# Mutating a minibinder against a phage head-tail adapter protein

The target is a phage head-tail adapter protein from Bacillaceae.

Target sequence: MSRWSEVIKFVKVEQTTDDDGFPVTTETVGDNVFANKKSVRSAEFYQAAQQGFELQVMFEVRSIDYNDERILLWCEKKYEIVRTYEKTDIIELVCRIFDGVRA

Starting binder: DPEVSEAELRELKSAMVSIIERVIREGGSENAVLRSHVERMASLFEMVENGEKPKTEENVDEIMEAGMDVIWAFHEANQ

The two are predicted to dock like this:
């Protein structure tokens, strides 16, 4: 697979105030960011099948493209960024399926 | 192209069965989209198991992709 061939979009979460003065959380989807997908499909599949359908994926992005977002979109699906590993000019993002409802 | 091992096929089948059992246990067989993804995954595996498709990495990857689709459909159905 070609390097930097995946496209993701970071999602920025901001607190704003509605017309009645109540705080609200809004999400803004960022521009395309090129990434390397580091996780292997077989490992993703077996882990999810064995671990409660928790699908994990891993990406590398250039450090200049990452601004501490906690959510990204890949293939129109939302993932939560749960860990980061910073290298010199690259940062690895460990992600899992974003689940808006905790069980 | 090199074939995947019989041990790998057994592991794949076990994972697939676990996915199907989880879906059934959570009542997902009533969800048409989820059922469709499960049927696609199972059909692809059966074709490989019965020799209709070769036991290549490409065909195994397709089964795993179908399994990912089941997992995503499961999460969407439970939101």
């Amino acid at each position: 697979m070609s390097r930097w061939s995946e496209v993701i979009k970071f999602v920025k979460v901001e607190q704003t105030t509605d017309d009645d003065g109540f705080p609200v959380t809004t999400e803004t989807v960022g521009d395309n960011v090129f990434a390397n997908k580091k996780s292997v499909r077989s490992a993703e599949f077996y882990q999810a099948a064995q671990q409660g359908f928790e699908l994990q994926v891993m990406f590398e992005v250039r450090s200049i493209d990452y601004n501490d977002e906690r959510i990204l979109l890949w293939c129109e699906k939302k993932y939560e960024i749960v860990r980061t590993y910073e290298k010199t000019d690259i940062i690895e993002l460990v992600c899992r399926i974003f689940d808006g409802v905790r069980a | 192209d090199p074939e995947v091992s019989e041990a790998e096929l057994r592991e794949l089948k076990s994972a697939m069965v676990s996915i199907i059992e989880r879906v059934i246990r959570e009542g997902g067989s009533e969800n048409a989209v989820l059922r469709s993804h499960v049927e696609r995954m199972a059909s692809l595996f059966e074709m490989v198991e019965n020799g209709e498709k070769p036991k290549t990495e490409e065909n195994v990857d397709e089964i795993m992709e179908a399994g990912m689709d089941v997992i995503w459909a499961f999460h969407e159905a439970n939101q």

All structures and binding changes described here are a computer model's predictions, not laboratory observations.

Trial 1. I19V shortens Ile19 in the binder's first helix, which rests against target Phe45, Ala49 and Phe53. The variant scores far below the starting design. Valine reaches the same residues, while contacts shift at binder Arg22, Met68, Ile71 and His75. The smaller side chain may fill this hydrophobic patch less snugly.

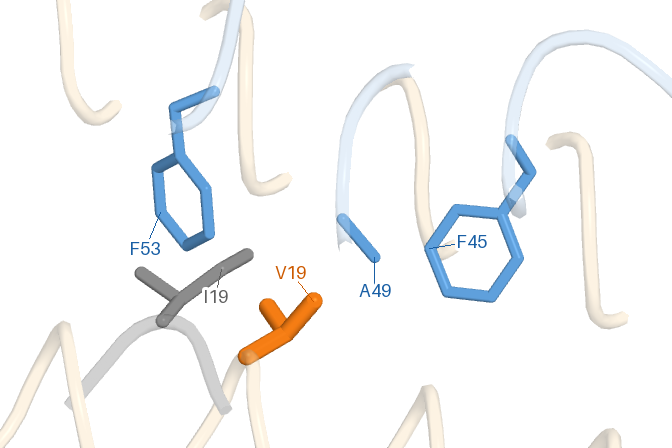
I19V, with the old side chain in gray, the new one in orange, and target Phe45, Ala49 and Phe53 in blue. Only one of the repeated predictions is pictured each time, with dashes for its possible hydrogen bonds; the text goes by what most predictions agree on, which may be fewer bonds.

Trial 2. G67W replaces Gly67 in the binder's third helix, which only grazes target Phe45. This scores far below the start, and the model cannot place the binder reliably. There is probably no room for an indole ring here.

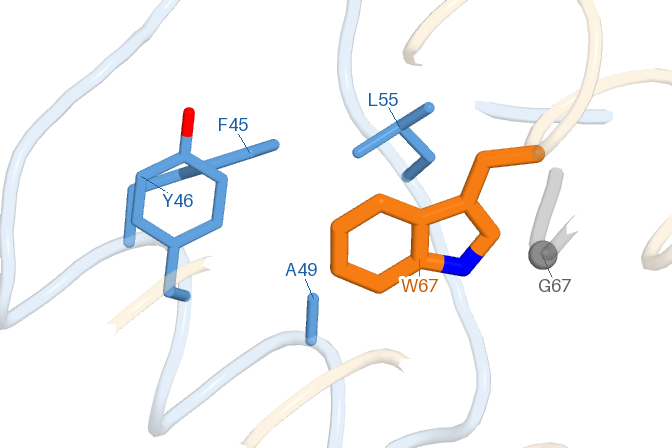
G67W beside target Phe45, Tyr46, Ala49 and Leu55.

Trial 3. W72L changes Trp72 in the third helix, which lies against target Lys77, Tyr79 and Ile97 and hydrogen-bonds to Tyr79. It scores above the start and becomes the best design so far. Leucine only brushes target Leu55 and Ile97, but binder Ile71 now meets target Phe45 and Ala48, and binder Glu76 forms a salt bridge with target Lys77. Removing bulk may let the helix settle better, outweighing losses such as binder Asp61's salt bridge to target Arg41.

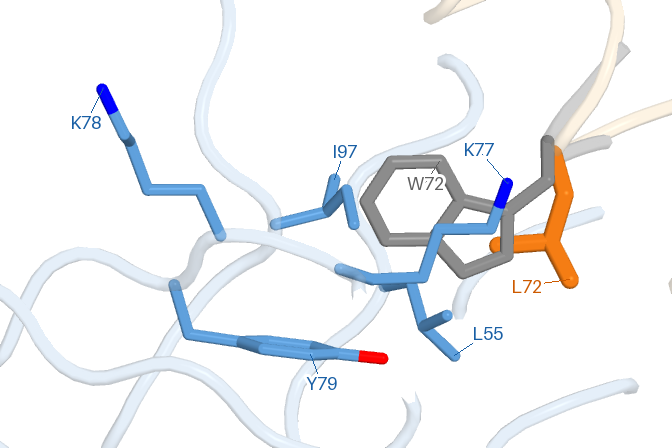
W72L among target Leu55, Lys77, Tyr79 and Ile97.

Trial 4. With W72L carried forward, E65G removes a third-helix glutamate that forms a salt bridge with target Arg41. The result scores below the best design so far. Glycine hardly reaches Arg41, although binder Asp61 regains its own bridge to it. Lost packing elsewhere and glycine's poor fit in helices could explain the drop.

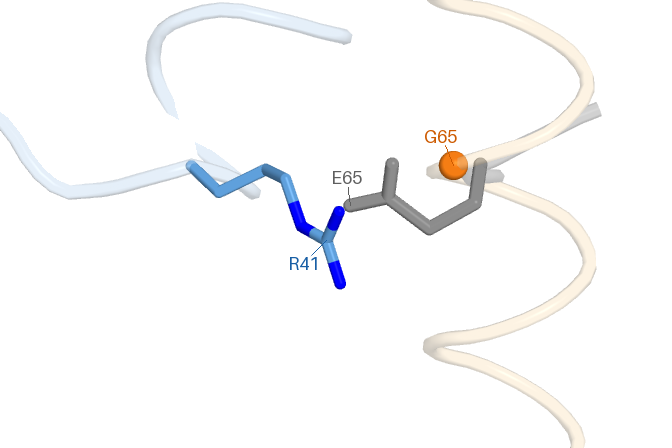
E65G next to target Arg41.

Trial 5. L12F+F74Y alters first-helix Leu12, which touches target Phe45, and third-helix Phe74, which touches target Phe53. The pair scores far below the best design so far, with no dependable binding arrangement. Either the new ring or the added hydroxyl could disturb the packing.

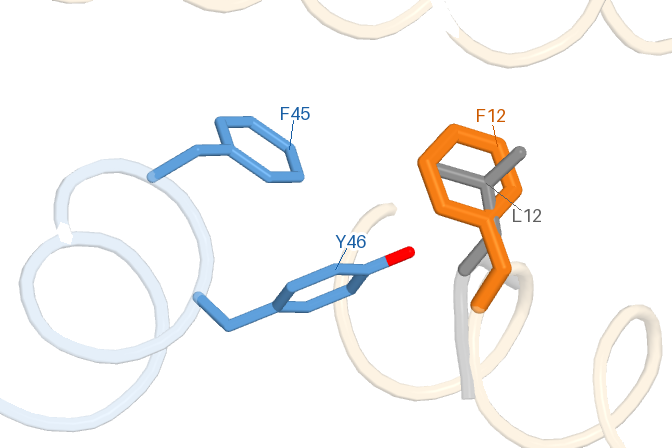
L12F near target Phe45 and Tyr46, with the variant overlaid on the earlier design's pose.

Trial 6. M68Y puts a ring at third-helix Met68, which nestles among target Arg41, Glu44, Phe45 and Leu55. It scores far below the best design so far. Tyrosine keeps Phe45 and Leu55 and reaches target Val40, but gives up Arg41 and Glu44, and binder Gln79 loses a hydrogen bond to the backbone of target Phe98. A rigid ring seems to fit here less well than an aliphatic chain.

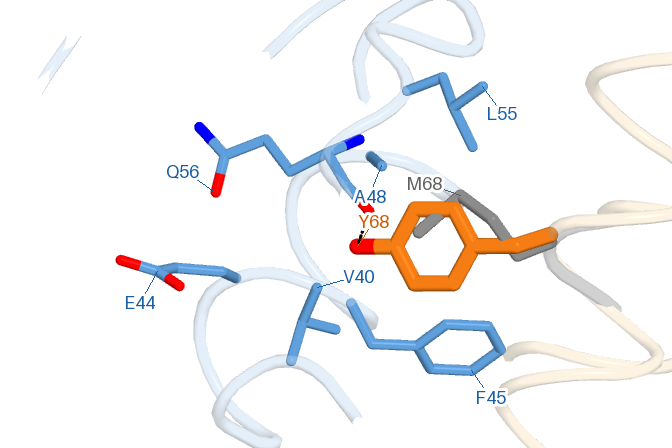
M68Y with target Val40, Glu44, Phe45 and Leu55, the old binder overlaid on the new pose.

Trial 7. I71F+E76Y changes two third-helix residues: Ile71, which contacts target Phe45, Ala48 and Phe53, and Glu76, the partner of target Lys77. Together they score far below the best design so far. Phe71 adds a contact with target Ala49, Tyr76 leans on Lys77 without a salt bridge, and binder Arg22 and Gln79 lose hydrogen bonds to the target backbone. The extra packing apparently cannot replace the polar contacts, though neither mutation is tested alone.

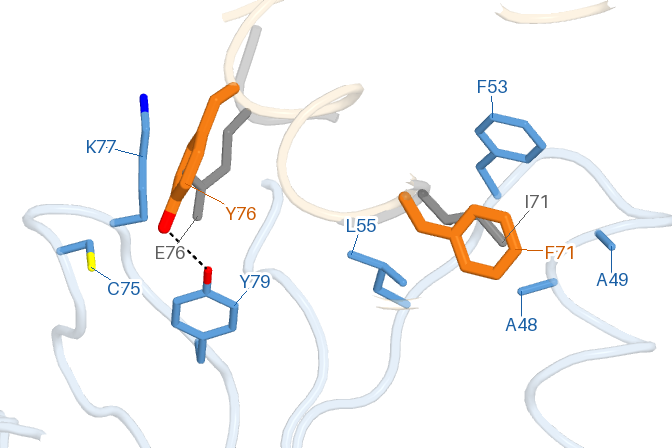
I71F+E76Y with target Ala48, Ala49, Phe53 and Lys77, the old binder overlaid on the new pose.

Trial 8. M68W+I71Y places aromatics at binder Met68 and Ile71, which share target Phe45 and also reach Leu55 and Phe53, respectively. The variant scores far below the best design so far, and its placement is uncertain. Crowding is plausible, as in the earlier trials with rings at these positions.

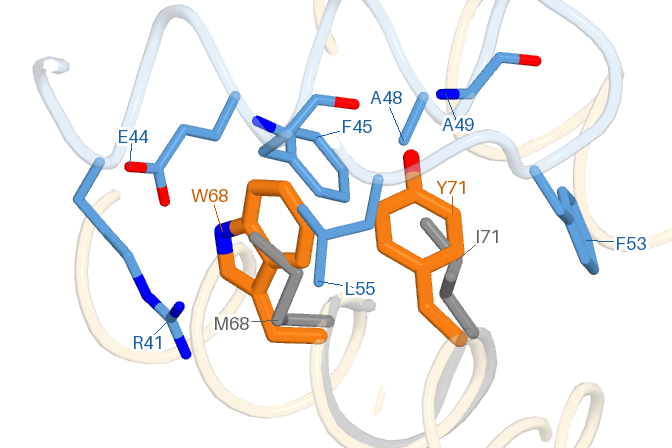
M68W+I71Y overlaid on the earlier pose, near target Arg41, Phe45, Phe53 and Leu55.

Trial 9. I71K brings a charge to binder Ile71, which sits against target Phe45, Ala48 and Phe53. It scores far below the best design so far. No convincing complex emerges, probably because burying lysine among nonpolar residues is costly.

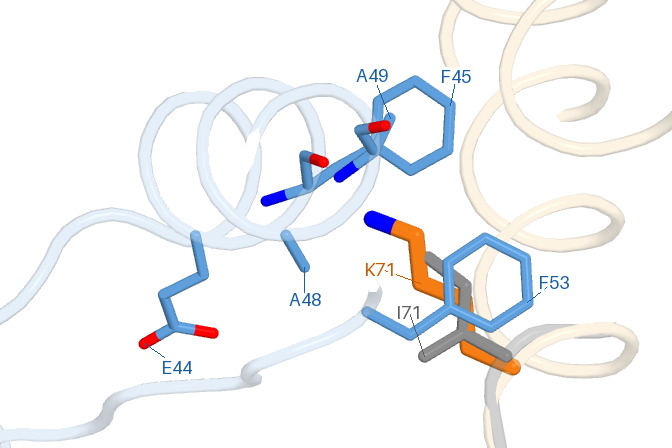
I71K overlaid on the earlier pose, facing target Phe45, Ala48 and Phe53.

Trial 10. R22D shortens first-helix Arg22 and reverses its charge. The arginine touches target Gly52 and Phe53 and hydrogen-bonds to the Gly52 backbone. The mutation scores far below the best design so far and leaves the binder's position unresolved. Aspartate may be too short to cover Phe53, and it tends to destabilize helices.

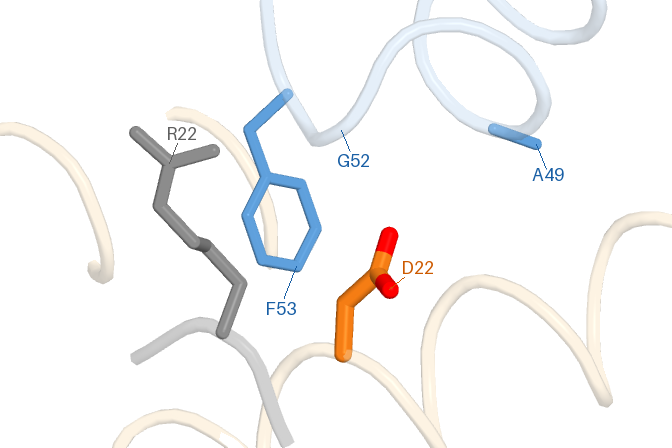
R22D beside target Ala49, Gly52 and Phe53.

Trial 11. M68I+F74W changes binder Met68, in contact with target Arg41, Glu44, Phe45 and Leu55, and binder Phe74, against target Phe53. The pair scores above the best design so far and is carried forward with W72L. Ile68 keeps all those partners except Glu44, and Trp74 stays on Phe53. Binder Leu12 regains a backbone hydrogen bond to target Tyr46 and binder Leu72 settles onto target Leu55, while binder Ile71 and His75 lose some packing. A compact side chain at 68, a broader ring at 74, or both may improve the fit.

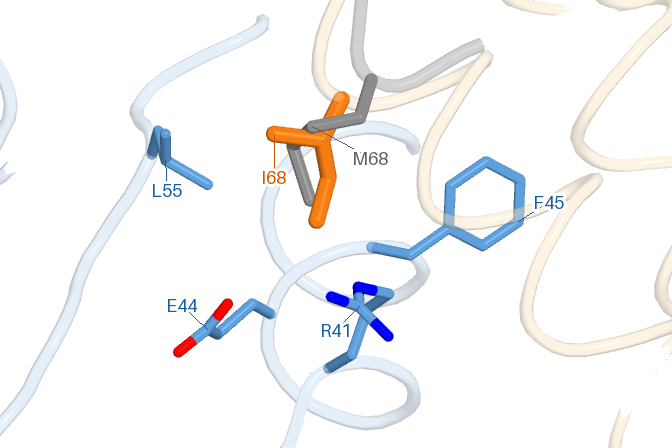
M68I among target Arg41, Glu44, Phe45 and Leu55.

Trial 12. I71R+E76W replaces binder Ile71, now touching target Ala48 and Phe53, and binder Glu76, still paired with target Lys77. This scores far below the best design so far, without a trustworthy docked structure. Burying a charge and removing a salt bridge could each contribute.

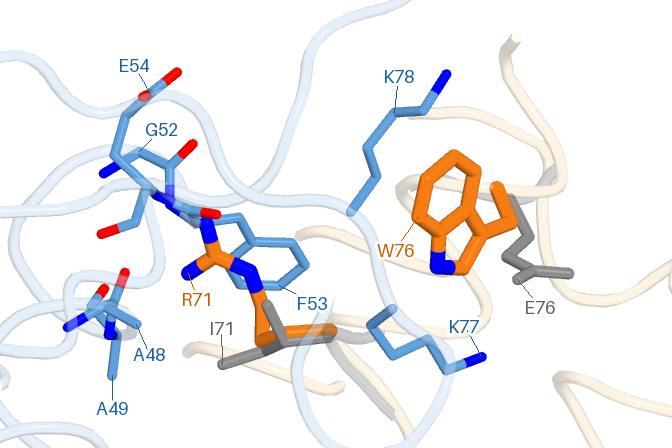
I71R+E76W overlaid on the earlier pose, near target Ala48, Phe53 and Lys77.

Trial 13. A15F enlarges first-helix Ala15, which lies against target Phe45 and Tyr46. The variant scores far below the best design so far, and the model is unsure where it sits. The target's rings likely leave space for only a small side chain.

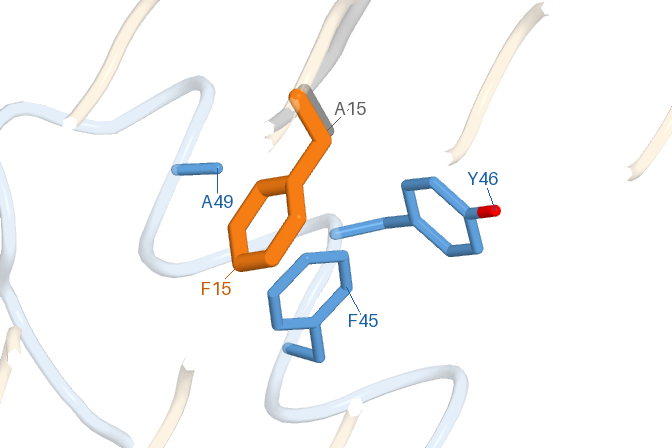
A15F overlaid on the earlier pose, beside target Phe45, Tyr46 and Ala49.

Trial 14. R22E returns to binder Arg22, which still contacts target Gly52 and Phe53. It scores about level with the best design so far, so arginine stays. Glutamate loses Gly52, including the hydrogen bond, but still rests on Phe53. This suggests that aspartate's problem is its short reach or weak helix preference rather than its charge.

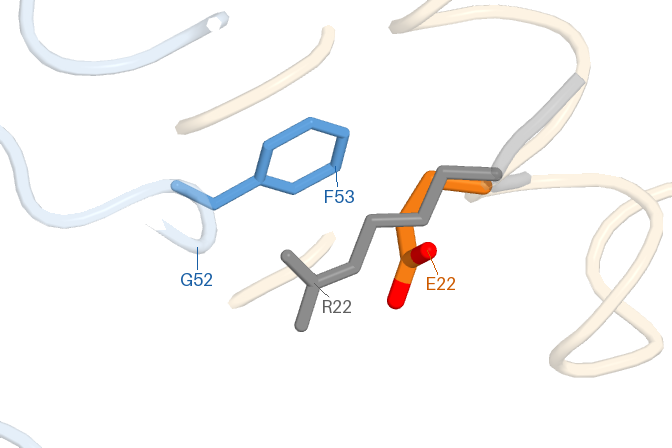
R22E next to target Gly52 and Phe53.

Trial 15. L12V+H75I changes binder Leu12, which touches target Phe45 and makes a backbone hydrogen bond to Tyr46, and third-helix His75, which touches target Ile97 and hydrogen-bonds to the Phe53 backbone. The combination scores far below the best design so far. Val12 only skims Phe45 and Tyr46, while Ile75 meets target Ile97 and Asp99. Both hydrogen bonds disappear, so either mutation could be responsible.

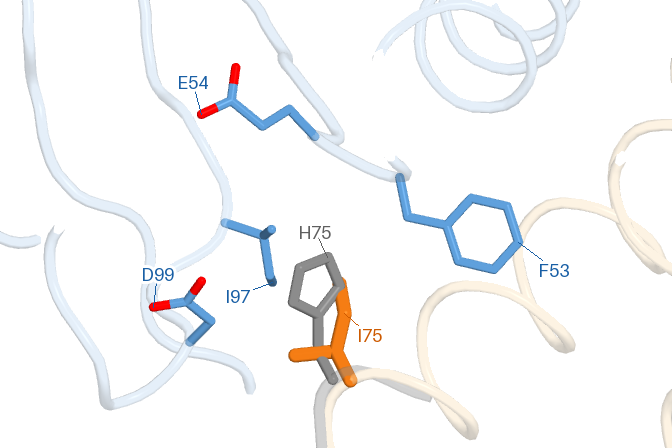
H75I with target Phe53, Glu54, Ile97 and Asp99.

Trial 16. I68W+H75R replaces binder Ile68, set among target Arg41, Phe45 and Leu55, and binder His75, next to target Phe53 and Ile97. It scores far below the best design so far and yields no reliable complex. That fits a dislike of rings at 68, although the arginine may also matter.

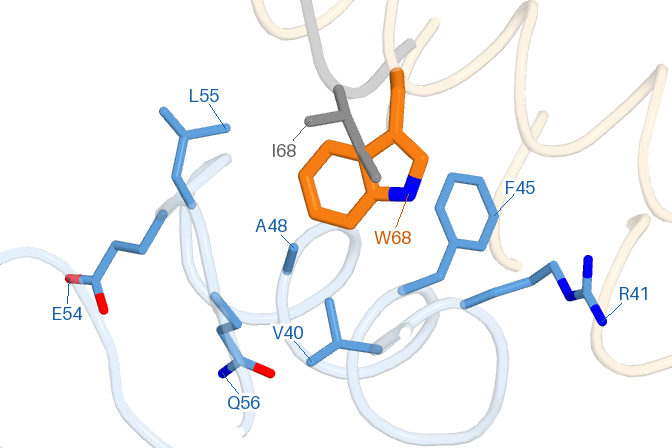
I68W among target Val40, Arg41, Phe45 and Leu55.

Trial 17. S18W+D61Y changes first-helix Ser18, which lightly contacts target Ala49, and third-helix Asp61, which again forms a salt bridge with target Arg41. The pair scores far below the best design so far, with no clear binding geometry. Crowding near Ala49 or loss of the charge pair could explain it.

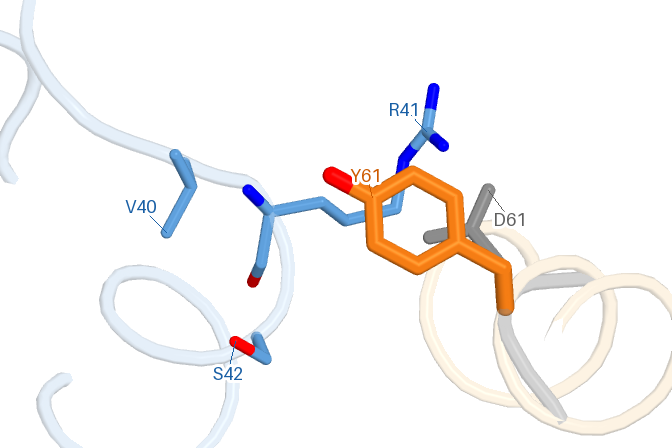
D61Y overlaid on the earlier pose, near target Val40, Arg41 and Ser42.

The best design overall carries M68I+W72L+F74W. It scores far above the start, and its interface is predicted with confidence.

Final binder: DPEVSEAELRELKSAMVSIIERVIREGGSENAVLRSHVERMASLFEMVENGEKPKTEENVDEIMEAGIDVILAWHEANQ

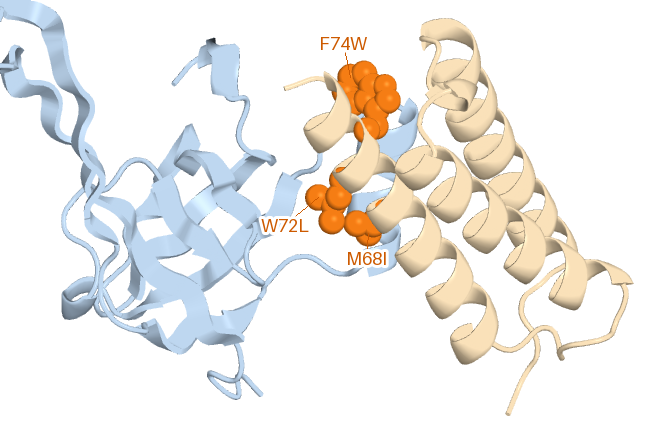
The final complex, with the target in pale blue, the binder in pale orange, and the M68I, W72L and F74W side chains as orange spheres.

The predictions favor a closely fitted hydrophobic face around target Phe45, Tyr46 and Phe53. On the binder's first helix, that means Leu12, a small Ala15, isoleucine rather than valine at 19, Val23, and a long side chain of either charge at 22. On the third helix, they favor aliphatic residues at 68 and 71 alongside Met64, leucine over tryptophan at 72, and an aromatic at 74, though Ile68 and Trp74 are supported only as a pair.

Around that face, the favored design pairs binder Asp61 and Glu65 with target Arg41, binder Glu76 with target Lys77, and binder His75 with the backbone of target Phe53. The predictions argue against large rings at binder positions 15, 67 and 68, a positive charge at 71, aspartate at 22 and glycine at 65.